Scientist: The target is a polyubiquitin-like protein from Nelumbo nucifera.

Target sequence: MHITIRTQERHTYQIEVTPSMTFLEVKQKMEQISGAGVARQSLWLYGSEVRDDRDMEFYDIEDGATIILNYERVSLGYTFPIVAKTPTEELSVEVEEALTVAKLKERIQAIAKIPVEKMALFHFSREMEDALFLSAYFVTEDSKIEIKLLP

Starting minibinder: QIEVDEEKVEEAIELAEKVADMMEKNPPSEDLQEREMEAMMFLYLLRNLLEMLEREDLTEEQKELVKEMIQALSEAIVRKAKKLIEEIEKEAQ

Colleague: Every structure and binding outcome we discuss is computed, not measured.

Scientist: What is your verdict on E38G: a help, a hindrance, or neither?

Colleague: A large hindrance to predicted binding. Binder Glu38, in helix 2, only grazes target Tyr137, yet with glycine the binder cannot be placed reliably. So faint a contact hardly explains that; glycine's flexibility may destabilize the helix.

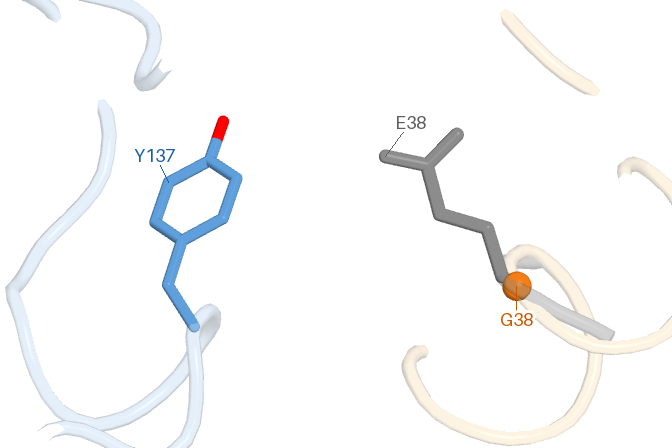
E38G overlaid on the parent's pose near target Tyr137, with the old side chain gray, the new residue orange and target residues blue. Each close-up shows one of several predicted models, with close polar atoms joined by dashes; only those that persist from model to model count as bonds in the text.

Scientist: What does M37Y do to affinity?

Colleague: It leaves predicted affinity about the same. Binder Met37, in helix 2, rests against target Ile33 and Ser34. Tyrosine keeps both, reaches target Tyr13 and Met30, and hydrogen-bonds to target Tyr71. Binder Met41 and Leu49 lose some packing, perhaps offsetting those gains. The parent stays.

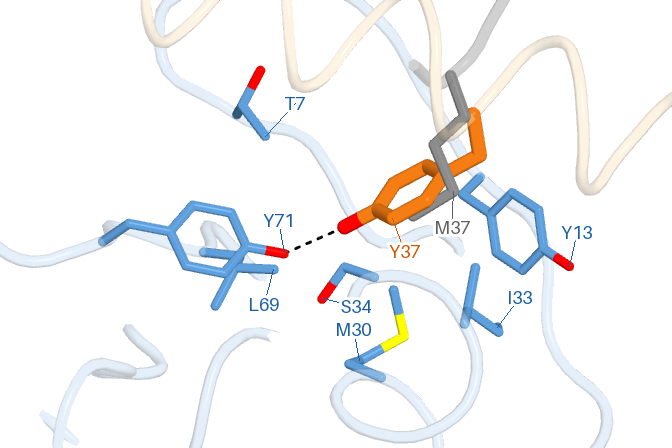
M37Y among target Tyr13, Met30, Ile33, Ser34 and Tyr71.

Scientist: Does K80Q raise, lower or preserve binding?

Colleague: It roughly preserves modelled binding and is not adopted. Binder Lys80, in helix 3, forms a salt bridge with target Glu129, which glutamine only brushes. That charge pair appears dispensable.

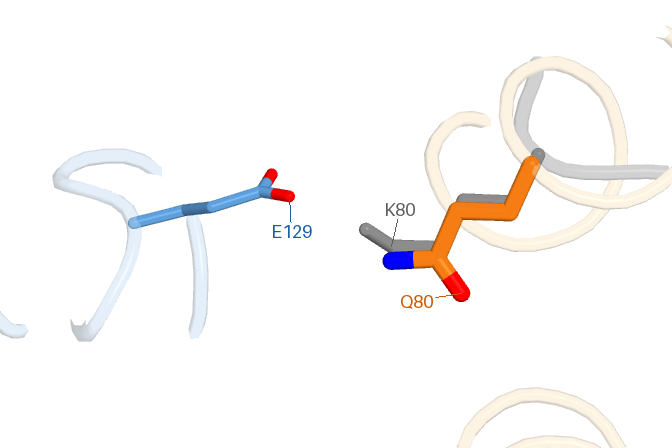
K80Q beside target Glu129.

Scientist: What is the expected outcome of M37Y+E38G+R55D?

Colleague: Likely much impaired relative to the parent. The binder's Met37 packing and light Glu38 contact give way to no dependable arrangement, even though its loop residue Arg55 no longer puts a positive charge near target Arg73. Glycine is the main suspect, since it does similar damage alone.

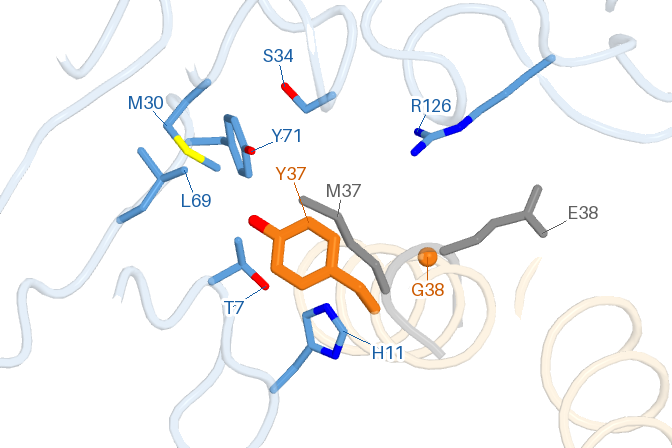
M37Y+E38G overlaid on the parent's pose, with target Met30, Ser34, Tyr71 and Arg126.

Scientist: Predict the effect of E51D on complex formation.

Colleague: It is predicted to be essentially unaffected. Binder Glu51, in helix 2, makes a salt bridge with target Arg73, and the shorter aspartate does too, so either length seems to serve. The starting design remains the parent.

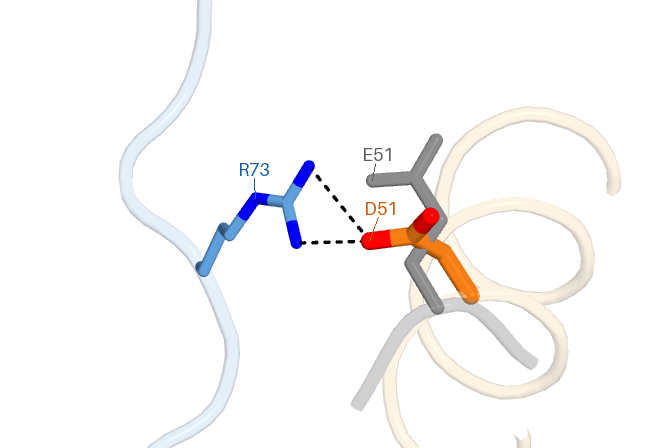
E51D beside target Arg73.

Scientist: Is N48Q+L73T+K80Q a help, a hindrance, or neither?

Colleague: A help, by prediction, and this candidate becomes the parent. In helix 2, binder Asn48 only skims target Arg73, whereas the longer glutamine lies against it and hydrogen-bonds to the backbone of target Tyr71. In helix 3, binder Thr73 gives up leucine's packing against target Phe133, which binder Ala72 now meets, and binder Gln80 hydrogen-bonds to target Glu129. The added reach of Gln48 is a plausible cause, but no candidate isolates it.

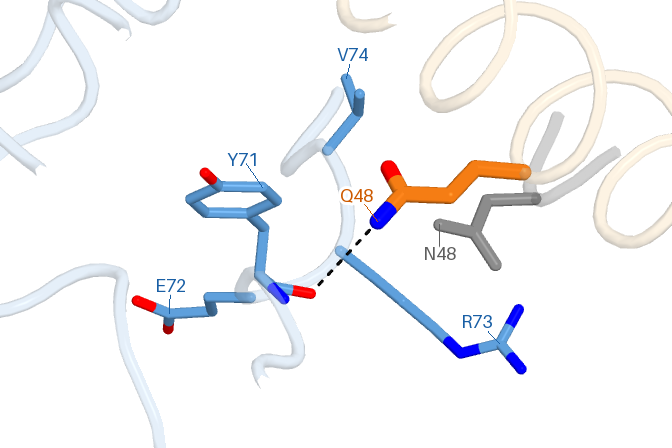
N48Q with target Tyr71, Glu72, Arg73 and Val74.

Scientist: What does E38M+Y44T+M69I do to affinity?

Colleague: It sharply reduces predicted affinity, leaving no trustworthy complex. In the parent, binder Glu38 leans on target Arg126, and binder Met69 on target Ala98 and Phe133. Binder Tyr44, in helix 2, sits against target Thr7 and Tyr71 and hydrogen-bonds to the latter's backbone. Threonine probably cannot span that distance, and both it and isoleucine are beta-branched, which suits helices less well. The blame cannot be divided among the three.

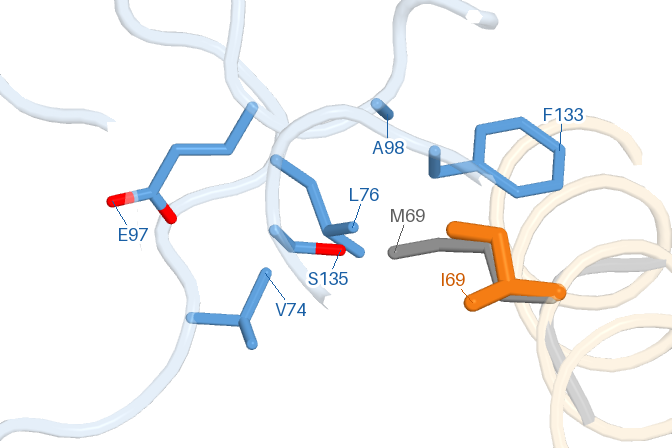
M69I overlaid on the parent's pose, with target Val74, Leu76, Ala98 and Phe133.

Scientist: Indicate whether M69N raises, lowers or preserves binding.

Colleague: It greatly lowers computed binding. At this helix 3 position, asparagine still touches target Phe133 but loses Ala98. Binder Arg47 and Gln48 also lose hydrogen bonds to target Gln8 and Tyr71, and new contacts elsewhere do not make up for it. A short polar amide probably suits this nonpolar patch less well than long, flexible methionine.

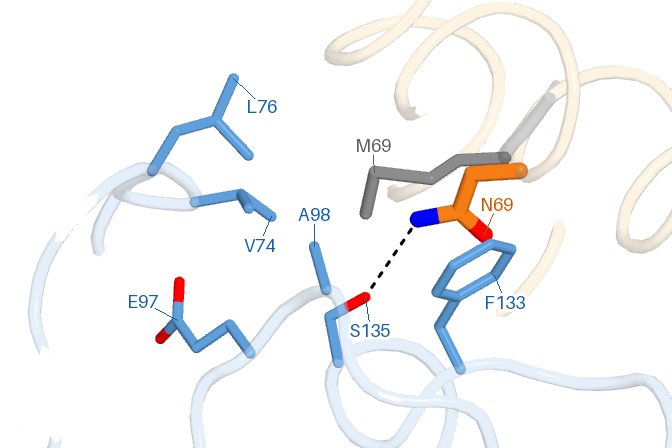
M69N among target Val74, Leu76, Ala98 and Phe133.

Scientist: How is A72Q expected to compare with the parent?

Colleague: Binding is expected to be impaired. Binder Ala72, in helix 3, touches target Phe133, and so does glutamine. Elsewhere, binder Tyr44 loses target Thr7 while binder Ala20 and Leu45 gain packing. The contacts give no clear explanation, though a larger polar group may fit poorly beside that aromatic ring.

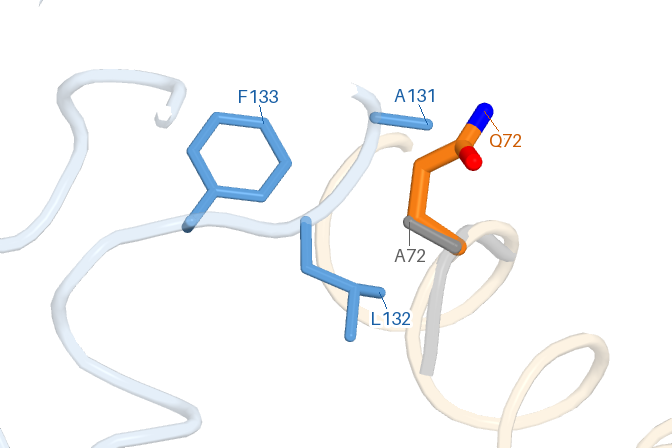
A72Q with target Ala131, Leu132 and Phe133.

Scientist: What is the prediction for complex formation with R55D?

Colleague: It is predicted to be favoured, and the substitution joins the parent. Neither arginine nor aspartate at this binder loop position holds a consistent target contact here, and binder Gln48 loses its packing against target Arg73, so direct contacts do not explain the gain. Since Arg55 lies near that target arginine in the starting design, a longer-range charge attraction is plausible.

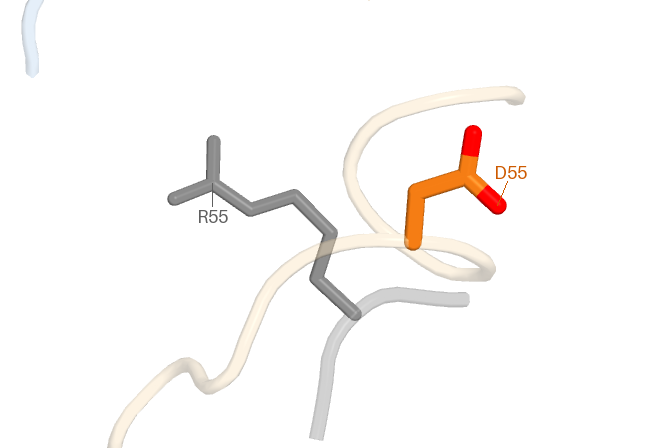
R55D, with no target residue near enough to be drawn.

Scientist: Your verdict on E34D+E36V+E38D?

Colleague: A major hindrance in the model, and the binder shifts position. In the parent's helix 2, Glu34 and Glu38 lie by target Arg126, and Glu36 grazes target His11. Now both aspartates form salt bridges with target Arg6, Asp38 also pairs with target Arg10 and Arg126, and valine finds no lasting partner. Meanwhile binder Asp21 loses target Arg10, and binder Met37 loses target Tyr13 and Ile33. New salt bridges apparently do not repay the disrupted fit.

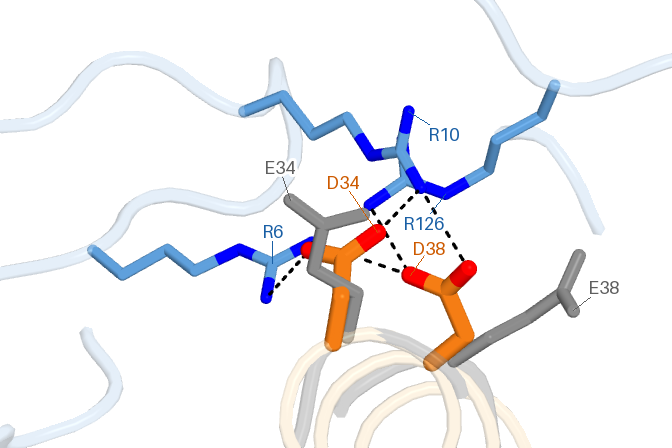
E34D+E38D with target Arg6, Arg10 and Arg126, the parent overlaid on the new pose.

Scientist: What does M37Y do to affinity in the current parent?

Colleague: It reduces predicted affinity. Binder Met37 already reaches target Tyr13, Ile33 and Ser34. Tyrosine adds target His11 but lacks its earlier hydrogen bond to target Tyr71, and binder Met41 again loses target Ser34. The ring may now disturb its neighbour for less return, so a substitution neutral in one parent can be costly in another.

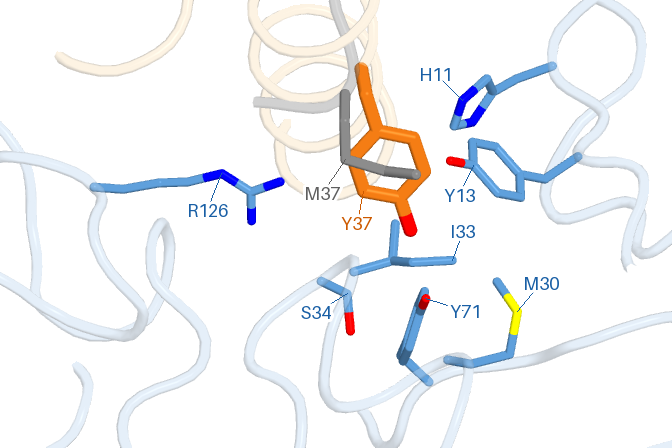
M37Y among target His11, Tyr13, Ile33, Ser34 and Tyr71.

Scientist: Does M37S+M40T+R47Y raise, lower or preserve binding?

Colleague: It lowers modelled binding severely, with no credible placement on the target. Besides the Met37 packing, the parent's helix 2 uses Met40 against target His11, while the Met40 backbone and Arg47 hydrogen-bond to target Gln8. Small polar replacements for both methionines probably strip away packing surface, though their effect cannot be separated from the tyrosine's.

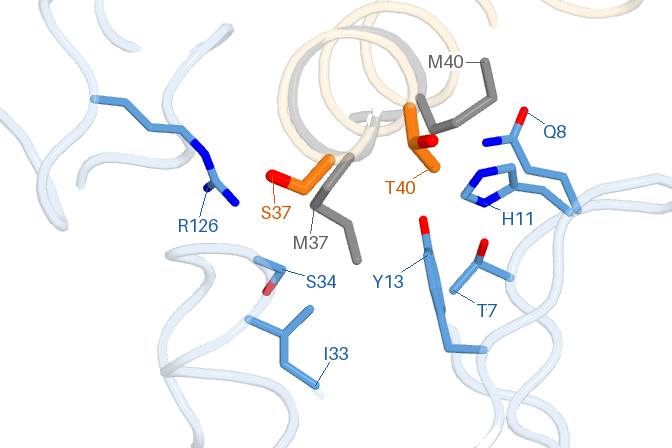
M37S+M40T overlaid on the parent's pose, with target Gln8, His11, Tyr13, Ile33 and Ser34.

Scientist: Report the expected outcome of L45H.

Colleague: Binding is expected to improve, and this candidate becomes the parent. Binder Leu45, in helix 2, contacts target Ser135 and Ala136. Histidine keeps both, adds target Phe138 and hydrogen-bonds to Ser135. A ring that can both pack and form hydrogen bonds seems suited to this partly polar spot.

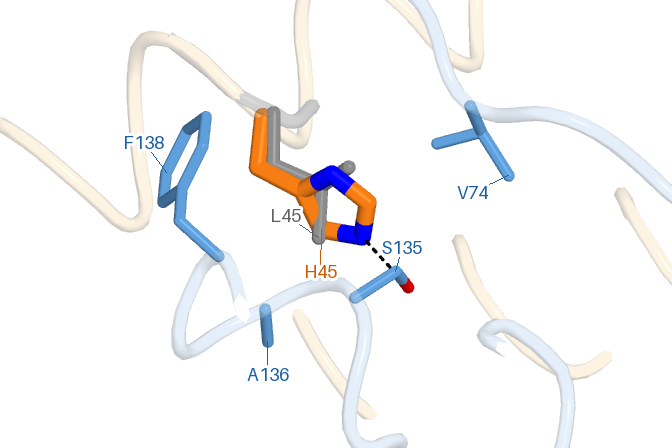
L45H with target Val74, Ser135, Ala136 and Phe138.

Scientist: Predict the effect of M37Y+E38G+E51D on complex formation.

Colleague: It is predicted to be disfavoured. Binder Tyr37 keeps methionine's partners, adding target Met30 and a hydrogen bond to target Tyr71. Binder Gly38 loses most of glutamate's contact with target Arg126, and binder Asp51 just brushes target Arg73, where Glu51 has no regular partner. The complex holds its shape this time despite glycine, but both E38G and M37Y have been costly alone, so either could contribute.

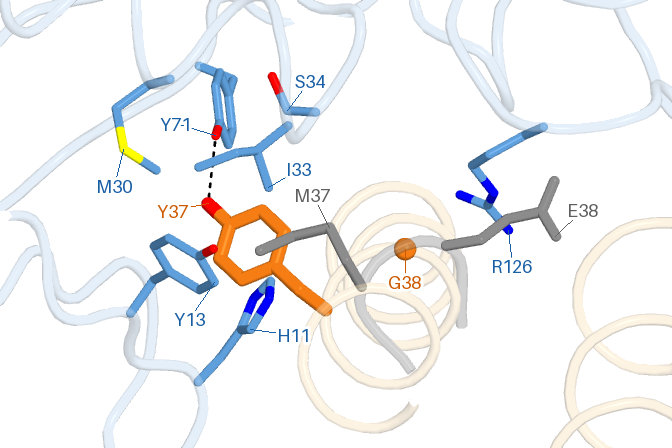
M37Y+E38G with target Tyr13, Met30, Tyr71 and Arg126.

Scientist: Which design is best overall?

Colleague: The one carrying L45H+N48Q+R55D+L73T+K80Q. It is predicted to bind far better than the start, with a confidently modelled interface.

Final sequence: QIEVDEEKVEEAIELAEKVADMMEKNPPSEDLQEREMEAMMFLYHLRQLLEMLEDEDLTEEQKELVKEMIQATSEAIVRQAKKLIEEIEKEAQ

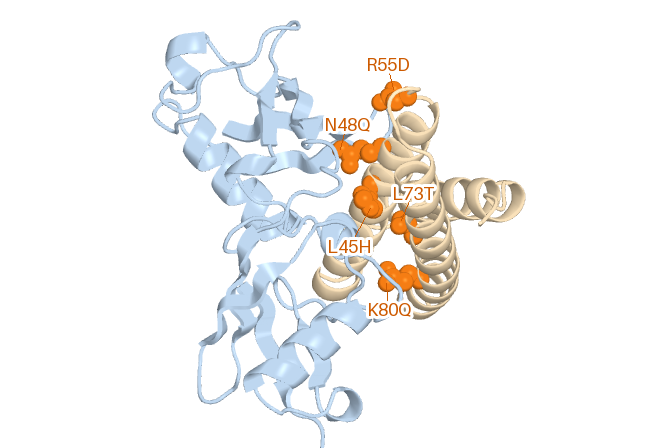
The final complex, with the target pale blue, the binder pale orange and side chains that differ from the start as orange spheres.

Scientist: What does this target want from a binder?

Colleague: The predictions favour a largely nonpolar face on binder helix 2. Flexible Met37, Met40 and Met41 cover target His11, Tyr13, Ile33, Ser34 and Tyr71, while aromatic Phe42 and Tyr44 meet target Leu132 and Tyr71. On binder helix 3, they favour long, nonpolar Met69 and small Ala72 against target Phe133.

They also favour polar binder residues that pack and hydrogen-bond together: His45 at target Ser135, and possibly Gln48 at the backbone of target Tyr71 and Glu72. Around these, charges are complementary. In the final model, binder Glu17 and Asp21 pair with target Arg10, binder Asp55 with target Arg73, and binder Arg79 with target Glu129. Binder position 51 tolerates aspartate, and position 80 glutamine.

The predictions argue against glycine at binder position 38, asparagine at 69 and glutamine at 72, and tyrosine at 37 is neutral at best. Shrinking binder Met37, Met40 or Tyr44, or reworking the glutamates at 34, 36 and 38 together, also looks unfavourable, though that evidence comes only from combined substitutions.